The site on this DUF2334 domain-containing protein from Fibrobacteraceae poses a mixed chemical problem. Its helices expose aromatic and aliphatic side chains, while its loops mingle further hydrophobic groups with charges and backbone hydrogen-bonding partners. A binder, here a nanobody, has to cover the greasy surface without stranding polar groups. All structures and outcomes here are computational predictions, not assay results.

Target sequence: MEQNKDILDIQAAEANQHKKKKFILCYHSFSATNFKRARTQIRKLADAAGAPISIAVVPSIGAVPESEADEFREELEKFVQEGYEIMLHGARHRADLFIKRSLQGKFALWISNNEAEFAGLNERLTQTLLKRSLALWNAHGTEKPSGFIPPIWFGNKYLKNLALDIFDYYEDYHGIYQKTESGIKKTKSRPLSFSIYPPAMLGIVQTYACLRMLLPGGTHRLVFHDKDFRTIGEKRILNMVRYVSTMREKIMYRDL

Starting nanobody: EVQLVESGGGLVQAGGSLRLSCAASGFTLSEFATYWYRQAPGKEREWVAAILRDGVTFYADSVKGRFTISRDNSKNTVYLQMNSLKPEDTAVYYCNVASEGGGAPYPRFWGQGTQVTVSS

The predicted pose of the binder on its target:
């Protein structure tokens, strides 16, 4: 009798472990220059997922008119109040061309159309730019971001540790990192993103993303940008999110 | 200086095999996505295969099962193993690298190309 109860308890635990399949849904590059389109896209993604999502926000206002900057800040505050998660996404998402960089950093900057802000920086310059990112964010007067995402997932060897001194989470192309008592924990995950593929690949990459979500295990990152809504199409994106949400639990970075 | 150099092309009989190489200098290939394209005479350049920063691979339907893309990080080189070659595979083959990200269009860094000719 006691051993039959123990077997049933083991079977129940195994069934509960099967329900632990997870994914993060993140909209990248929400900014003062795109927020009017992006806010609608973000809310449609959240509706398709059945909950608020994560937003990677570019903190710089740039050169937009004051009235649009105010509207951007108001929209950002609404997202925070509605329970959306914030990740800090660089400073301007455009590199300062006068900052000294290594030769490989200069190449990474060129090939990323000047978006790889952290490429090839030494430790001091990395810390300076990271502090600038946070200062630009703090000027909006809202809650601290959960973590940091360098533009195009392109960092340097100093950025992860420096970011984890400030934020709970850091991510790059290969995974999500967080401090623990025993060191830095890495959750291995590639971003399931669509933004750089030639048109001939978009169908294959979408199929691959859906198949990855079907397979057991892992915490996957599903990532969309503004241009994906034009290249893939809104209807396909929302249908993909609805489908994946039936198969995996949508979580936030702070739930890791 | 930054270079991306293809090699290994040539003349081969239908059914034969070739291995193309795409060697990089001045930057680390595994930090970017690497692509093979080809261009036949009178046609537009078309995508053939891709290897992503984490090693995941994709293939065009026309080559799937016959071609294999791979990367050797110690040699900073990407390969395209081409088996069961057909006359339709005759083209100049180009490798290129590209960054991942959103926003404005960004460049691809192209090699010079290598000719593959498959005789019937």

Numbering runs sequentially along each chain, not by an antibody scheme. Every replacement is in the binder, and each round is compared with the template, the best design up to that point.

## Round 1

Y35H+F58W+G103S+Y106F spans all three CDRs. Y35 contacts target P198 and M201, F58 covers target M201, I204, V205 and Y208, G103 grazes target E115 and K227, and Y106 meets target S112, N113 and I196. The calculation strongly disfavors the set. W58 keeps the same partners and S103 hydrogen-bonds to target E115, but H35 and F106 hardly reach the target. Thinner hydrophobic coverage may outweigh the polar gain.

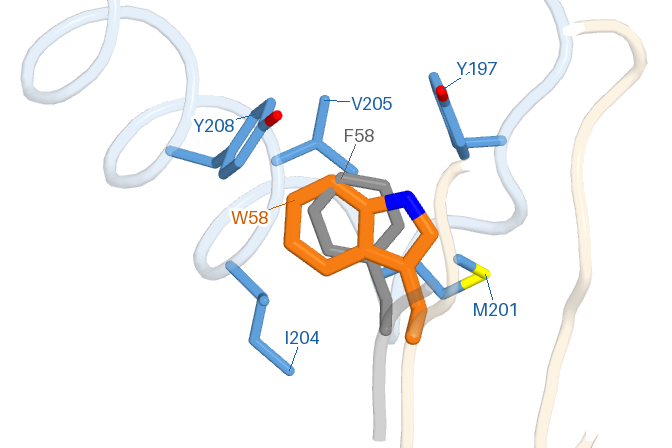
F58W by target Y197, M201, I204, V205 and Y208, with the old side chain gray, the new one orange and the target blue. These views use one predicted model apiece and draw its polar contacts as dashes; only those that persist from model to model count as bonds in the text.

## Round 2

S99Y+G102N alters CDR3, where S99 touches target I111 and G102 skims target S195 and H225. The pair is expected to hurt. Y99 adds target S112 and I152, while N102 makes only glancing contacts. Binder R53 loses its hydrogen bond to the target W153 backbone, and binder F58 leaves target V205, so the added bulk may displace other loops.

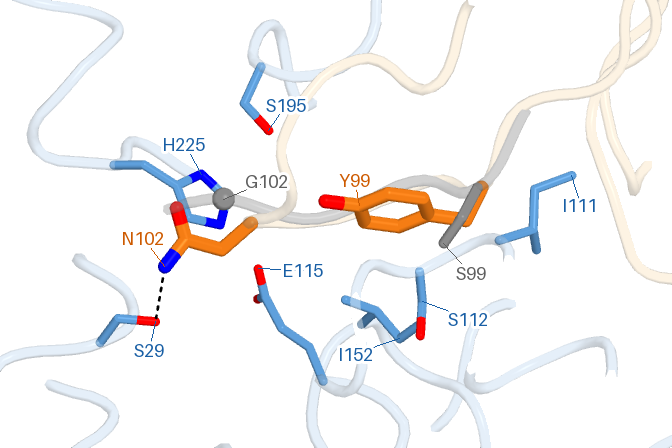
S99Y+G102N near target I111, S112, E115, I152 and S195.

## Round 3

Next is F32K+L52N+G101P+R108H. F32 lies against target F107, A108, I111 and F154, and L52 against target Y197. The G101 backbone hydrogen-bonds to target S195, and R108 to the target I196 backbone. This variant is far less likely to bind, by the model. No reliable pose emerges, so new contacts cannot be read. Charge on a hydrophobic patch and proline's missing backbone NH are both plausible liabilities.

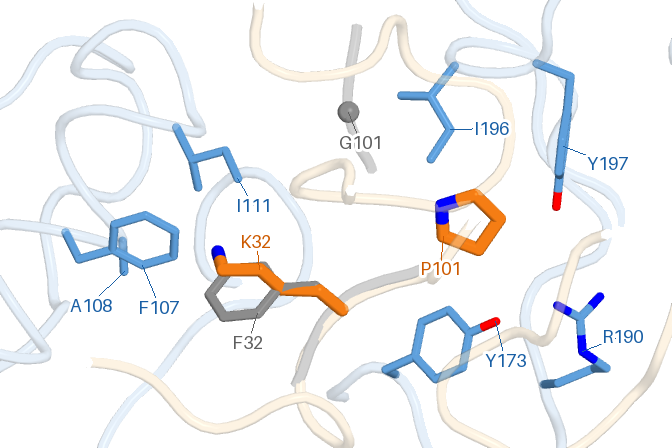
F32K+G101P, laid onto the template's pose, near target F107, A108, I111 and I196.

## Round 4

Y35F+S99L removes a hydroxyl from each position. Y35 rests on target P198 and M201, and S99 on target I111. The modelled interaction gets stronger, and this becomes the template. F35 contacts target I196, Y197 and M201, while L99 spans target A108, I111, I152 and F154. Leucine probably fills a hydrophobic recess that serine leaves open, although the two replacements cannot be credited separately.

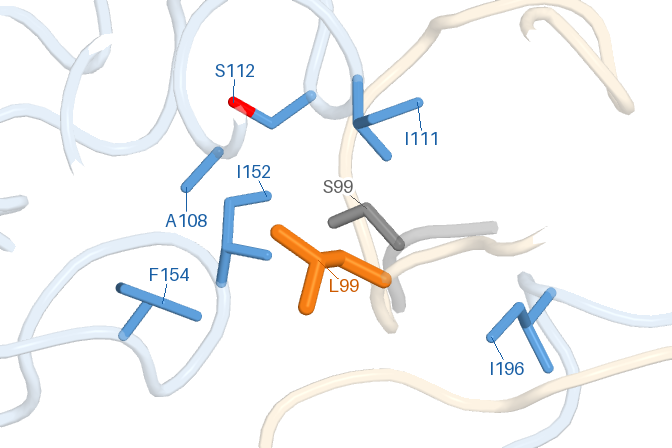
S99L among target A108, I111, I152 and F154.

## Round 5

In L52I+D54F+L99T+R108D, L52 starts against target Y197, and D54 against target Y173 and R190, forming a salt bridge with the latter. L99 occupies its recess and R108 touches target N113. The combination is computed to be highly unfavorable. I52, F54 and D108 make only marginal contact, the salt bridge disappears, and T99 retains just target I111 and F154. These losses probably add up.

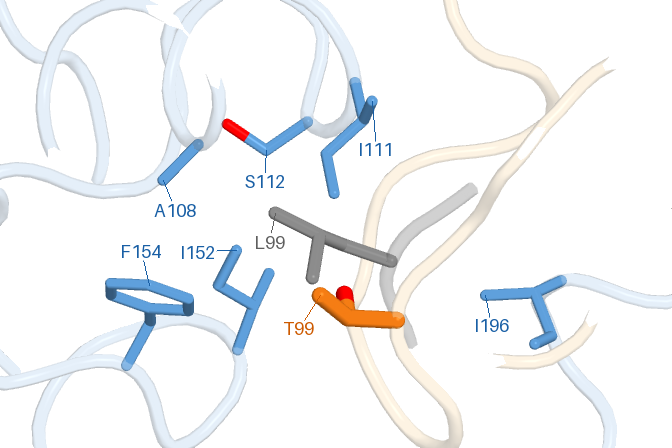
L99T beside target A108, I111, I152 and F154.

## Round 6

F32I+D54N changes the ring covering target Q104, F107, A108, I111 and F154, and the acid paired with target R190. Predicted binding is about unchanged, and the template stays. Both new side chains touch the target only lightly, while binder R53 gains a hydrogen bond to target H174 and binder G102 one to target S195. These may compensate; in this combination, neither the ring nor the salt bridge appears indispensable.

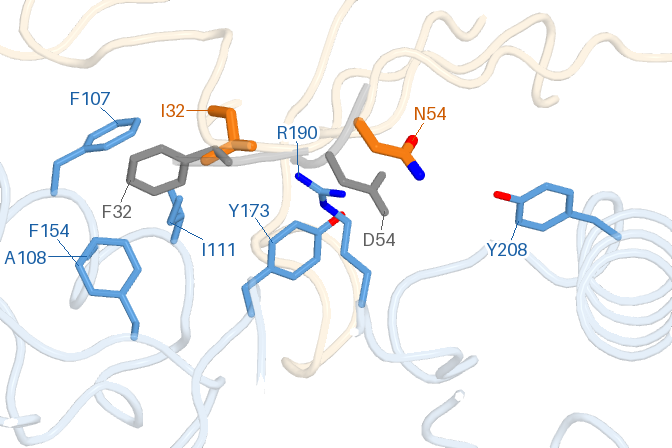
F32I+D54N with target F107, I111, F154, Y173 and R190.

## Round 7

L52M+A104P+Y106E+R108K pairs a CDR2 replacement with changes along CDR3. L52 contacts target Y197 and R108 target N113, whereas A104 and Y106 merely brush target K227 and I196, respectively. The calculation favors the set, which is carried forward as the template. M52 reaches both target I196 and Y197. K108 lies along target W110 and I111 and hydrogen-bonds to target N113, while P104 and E106 have no stable partners. Flexible chains with hydrocarbon to bury plausibly suit positions 52 and 108, though no replacement is isolated.

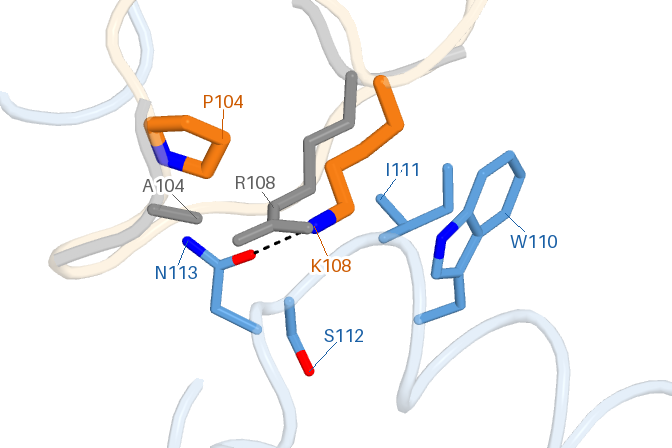
R108K+A104P with target W110, I111, S112 and N113.

## Round 8

F32S+G101Q shrinks the residue on target F107, A108, I111 and F154 and enlarges one that skims target I152, S195 and K227. The modelled interaction becomes much weaker. The nanobody adopts a different pose, with S32 lacking a lasting partner and Q101 against target Y208. Unlike isoleucine, serine offers little hydrophobic surface, which may release CDR1.

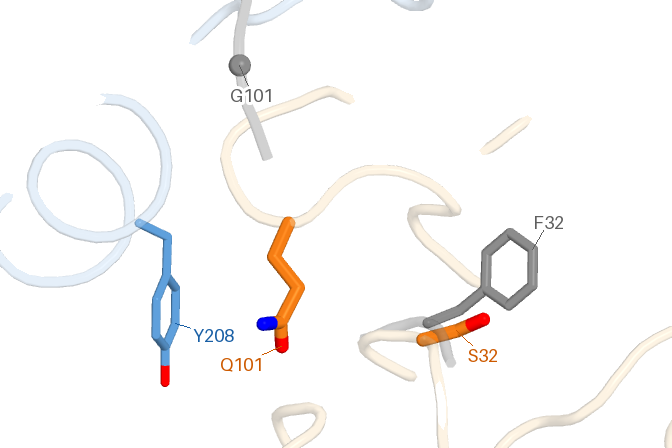
F32S+G101Q near target Y208, with the old binder laid onto the new pose.

## Round 9

L99H+G101D+P104V+F109M stays within CDR3. L99 fills its recess, now including target S112, G101 lightly meets target I152, S195 and K227, P104 has no regular partner, and F109 contacts target F107 and W110. The set is expected to hurt considerably. H99 hydrogen-bonds to the target I111 backbone but gives up target A108 and F154. D101 bonds to target H225 yet sits near the like charge of target E115. M109 adds target I111, and V104 remains unengaged. Poorer filling and repulsion may both contribute, as may binder R53 losing its backbone partners.

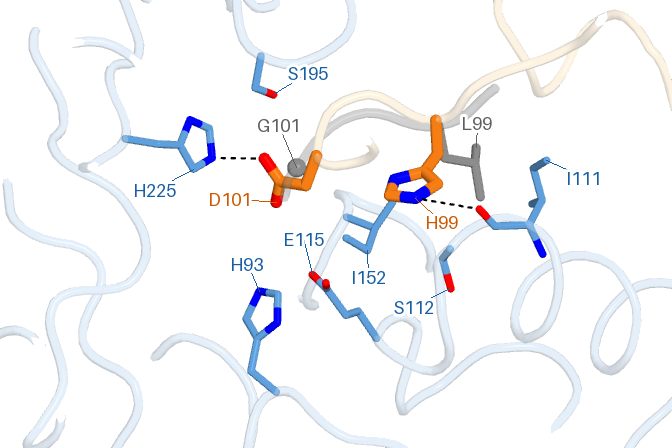
L99H+G101D near target I111, S112, E115, I152 and H225.

## Round 10

V56D+L99M replaces the valine against target Y208 and the leucine touching target A108, I111, S112, I152 and F154. By the model, binding is much less likely. Yet M99 keeps all those partners, and D56 gains salt bridges to target R190 and R212 and a hydrogen bond to target Y208. The contacts do not explain the result. Stripping water from aspartate, or losing leucine's branched shape, could carry a hidden cost.

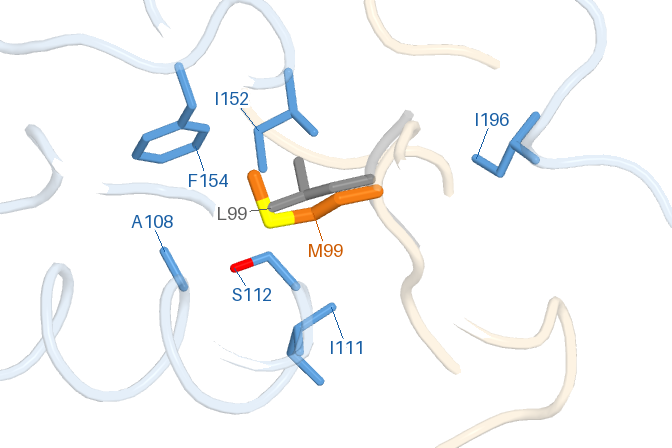
L99M among target A108, I111, S112, I152 and F154.

## Round 11

G26N+Y59P+L99P+G101S changes the recess leucine and some peripheral contacts: G26 with target L103 and Q104, Y59 with target I204, and G101 with target I152, S195 and K227. The result is computed to be markedly unfavorable. N26 and P59 remain peripheral, S101 meets target W153, and P99 misses target A108 and F154. The prolines may also distort the backbone, since binder W47, A98 and E100 lose contacts.

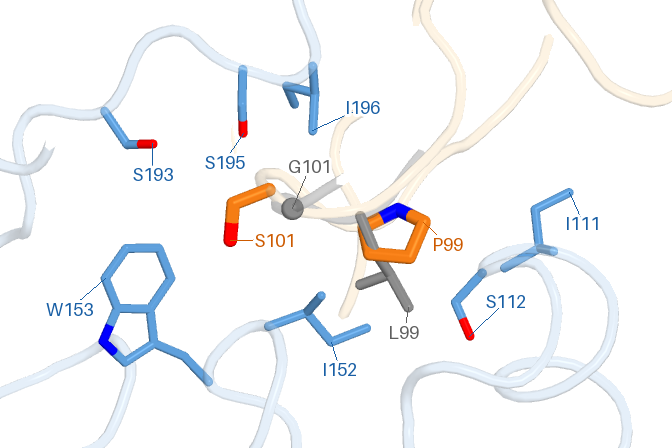
L99P+G101S near target I111, S112, I152 and W153.

## Round 12

F27L+F32N replaces both CDR1 rings on target F107. F27 also touches target Q104, and F32 target A108, I111 and F154. The pair is heavily disfavored by the calculation. The pose changes, and neither new residue holds onto the target. Together with rounds 3, 6 and 8, this suggests that position 32 needs hydrophobic character, although F27L may share responsibility.

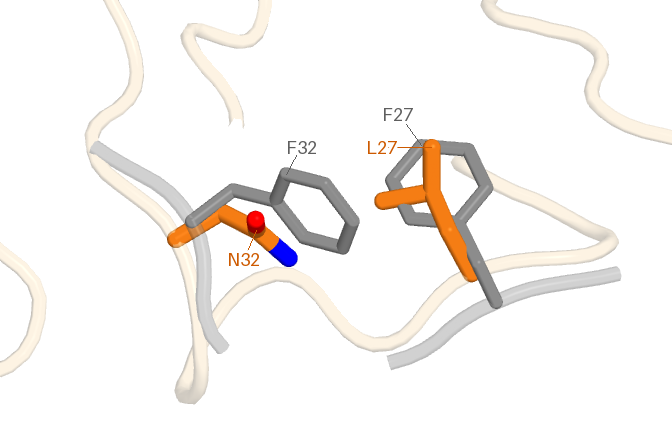
F32N+F27L, with the old binder laid onto the new pose and no target residue close enough to draw.

## Round 13

G26S+V97A involves a glycine grazing target L103 and Q104 and a valine against target F107 and I111. The modelled interaction holds roughly steady, so the template is retained. S26 stays marginal and A97 keeps only target F107. Binder R53 loses its bonds to the target backbone, but binder D54 and G102 form new ones to target Y173 and S195, respectively, perhaps balancing the losses.

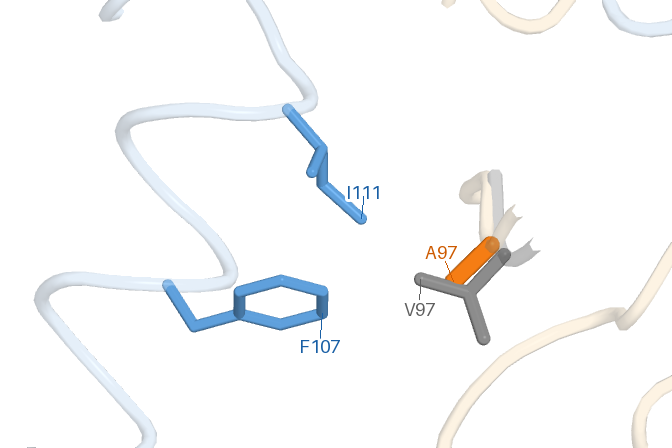
V97A beside target F107 and I111.

## Round 14

Before R53F+L99M+G102Y+K108V, R53 hydrogen-bonds to the backbone of target I152 and W153 and rests on target Y173. L99 sits in its recess, G102 brushes target E115 and K227, and K108 engages target W110, I111 and N113. The modelled interaction weakens sharply. F53 contacts target R190 instead, and V108 keeps the hydrophobic partners but cannot bond to target N113. Y102 takes over target I111, S112 and I152, while M99 lies by target F154 and Y173. Tyrosine may crowd methionine out, compounding the lost hydrogen bonds.

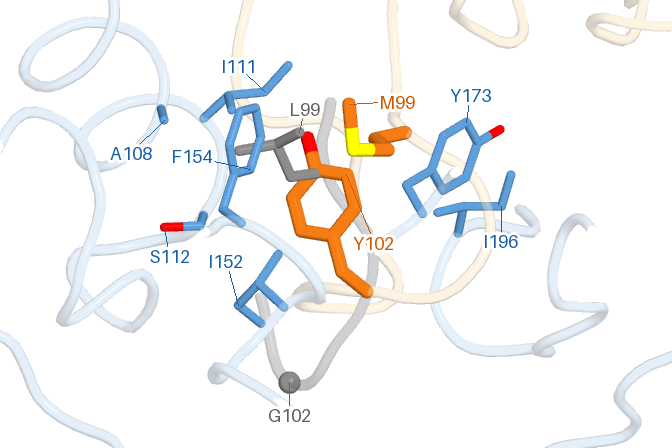
L99M+G102Y near target I111, S112, I152, F154 and Y173.

## Round 15

M52L+L99S+G101D+K108R restores three starting residues and introduces an acid. M52 contacts target I196 and Y197, L99 the recess, G101 the fringe of target I152, S195 and K227, and K108 target W110, I111 and N113. Binding is far less likely, by the model. The pose shifts, leaving L52 with only target Y197, S99 with target I152, and R108 with target N113. D101 meets target I152 and W153, bonding to the former's backbone, while binder R53 loses its bonds there. Reduced hydrophobic burial is a likely contributor.

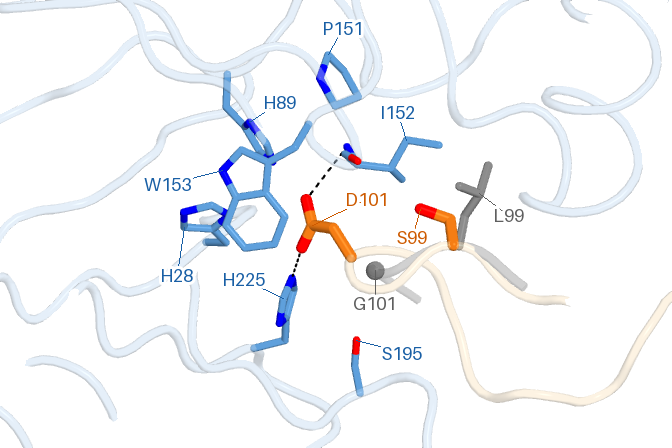
G101D+L99S near target P151, I152, W153 and S195.

## What the predictions favor

The best design overall is the round 7 template, carrying Y35F+L52M+S99L+A104P+Y106E+R108K. It is more likely to bind than the start, by the model, and its interface is confidently predicted.

Final nanobody: EVQLVESGGGLVQAGGSLRLSCAASGFTLSEFATFWYRQAPGKEREWVAAIMRDGVTFYADSVKGRFTISRDNSKNTVYLQMNSLKPEDTAVYYCNVALEGGGPPEPKFWGQGTQVTVSS

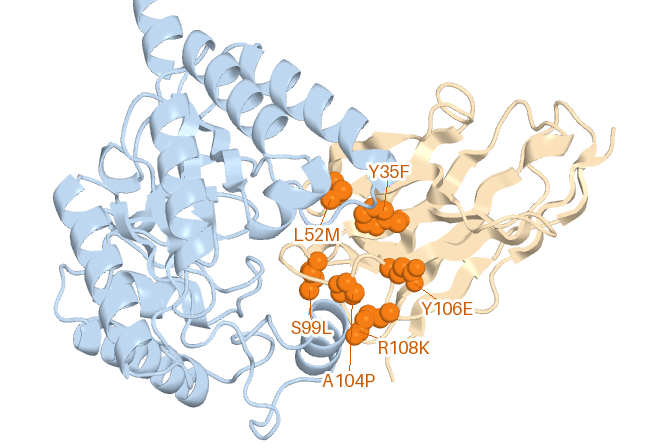
The whole final complex, with the target pale blue, the binder pale orange and side chains differing from the start as orange spheres.

The predictions favor hydrophobic coverage of two target regions. Around target F107, W110, I111, I152 and F154, the binder supplies F27, F32, V97, L99 and F109. Leucine is the best-supported choice at 99, and position 32 appears to need a sizable nonpolar side chain. Across target I196, Y197, M201, I204, V205 and Y208, the favored design places F35, W47, M52, V56 and F58.

Polar contacts appear more negotiable. Binder K108 combines hydrophobic contact with a hydrogen bond to target N113. Binder R53's bonds to the target backbone and binder D54's salt bridge to target R190 are useful defaults, though each can be traded without a clear predicted cost.

The calculations argue against polar or charged residues at binder position 32, giving up leucine at 99, adding side chains to glycines 101 and 102, and an acid at 56. Each warning rests on combined replacements, so individual blame remains uncertain. Above all, they give little reason to exchange a well-fitted hydrophobic contact for an extra hydrogen bond or salt bridge.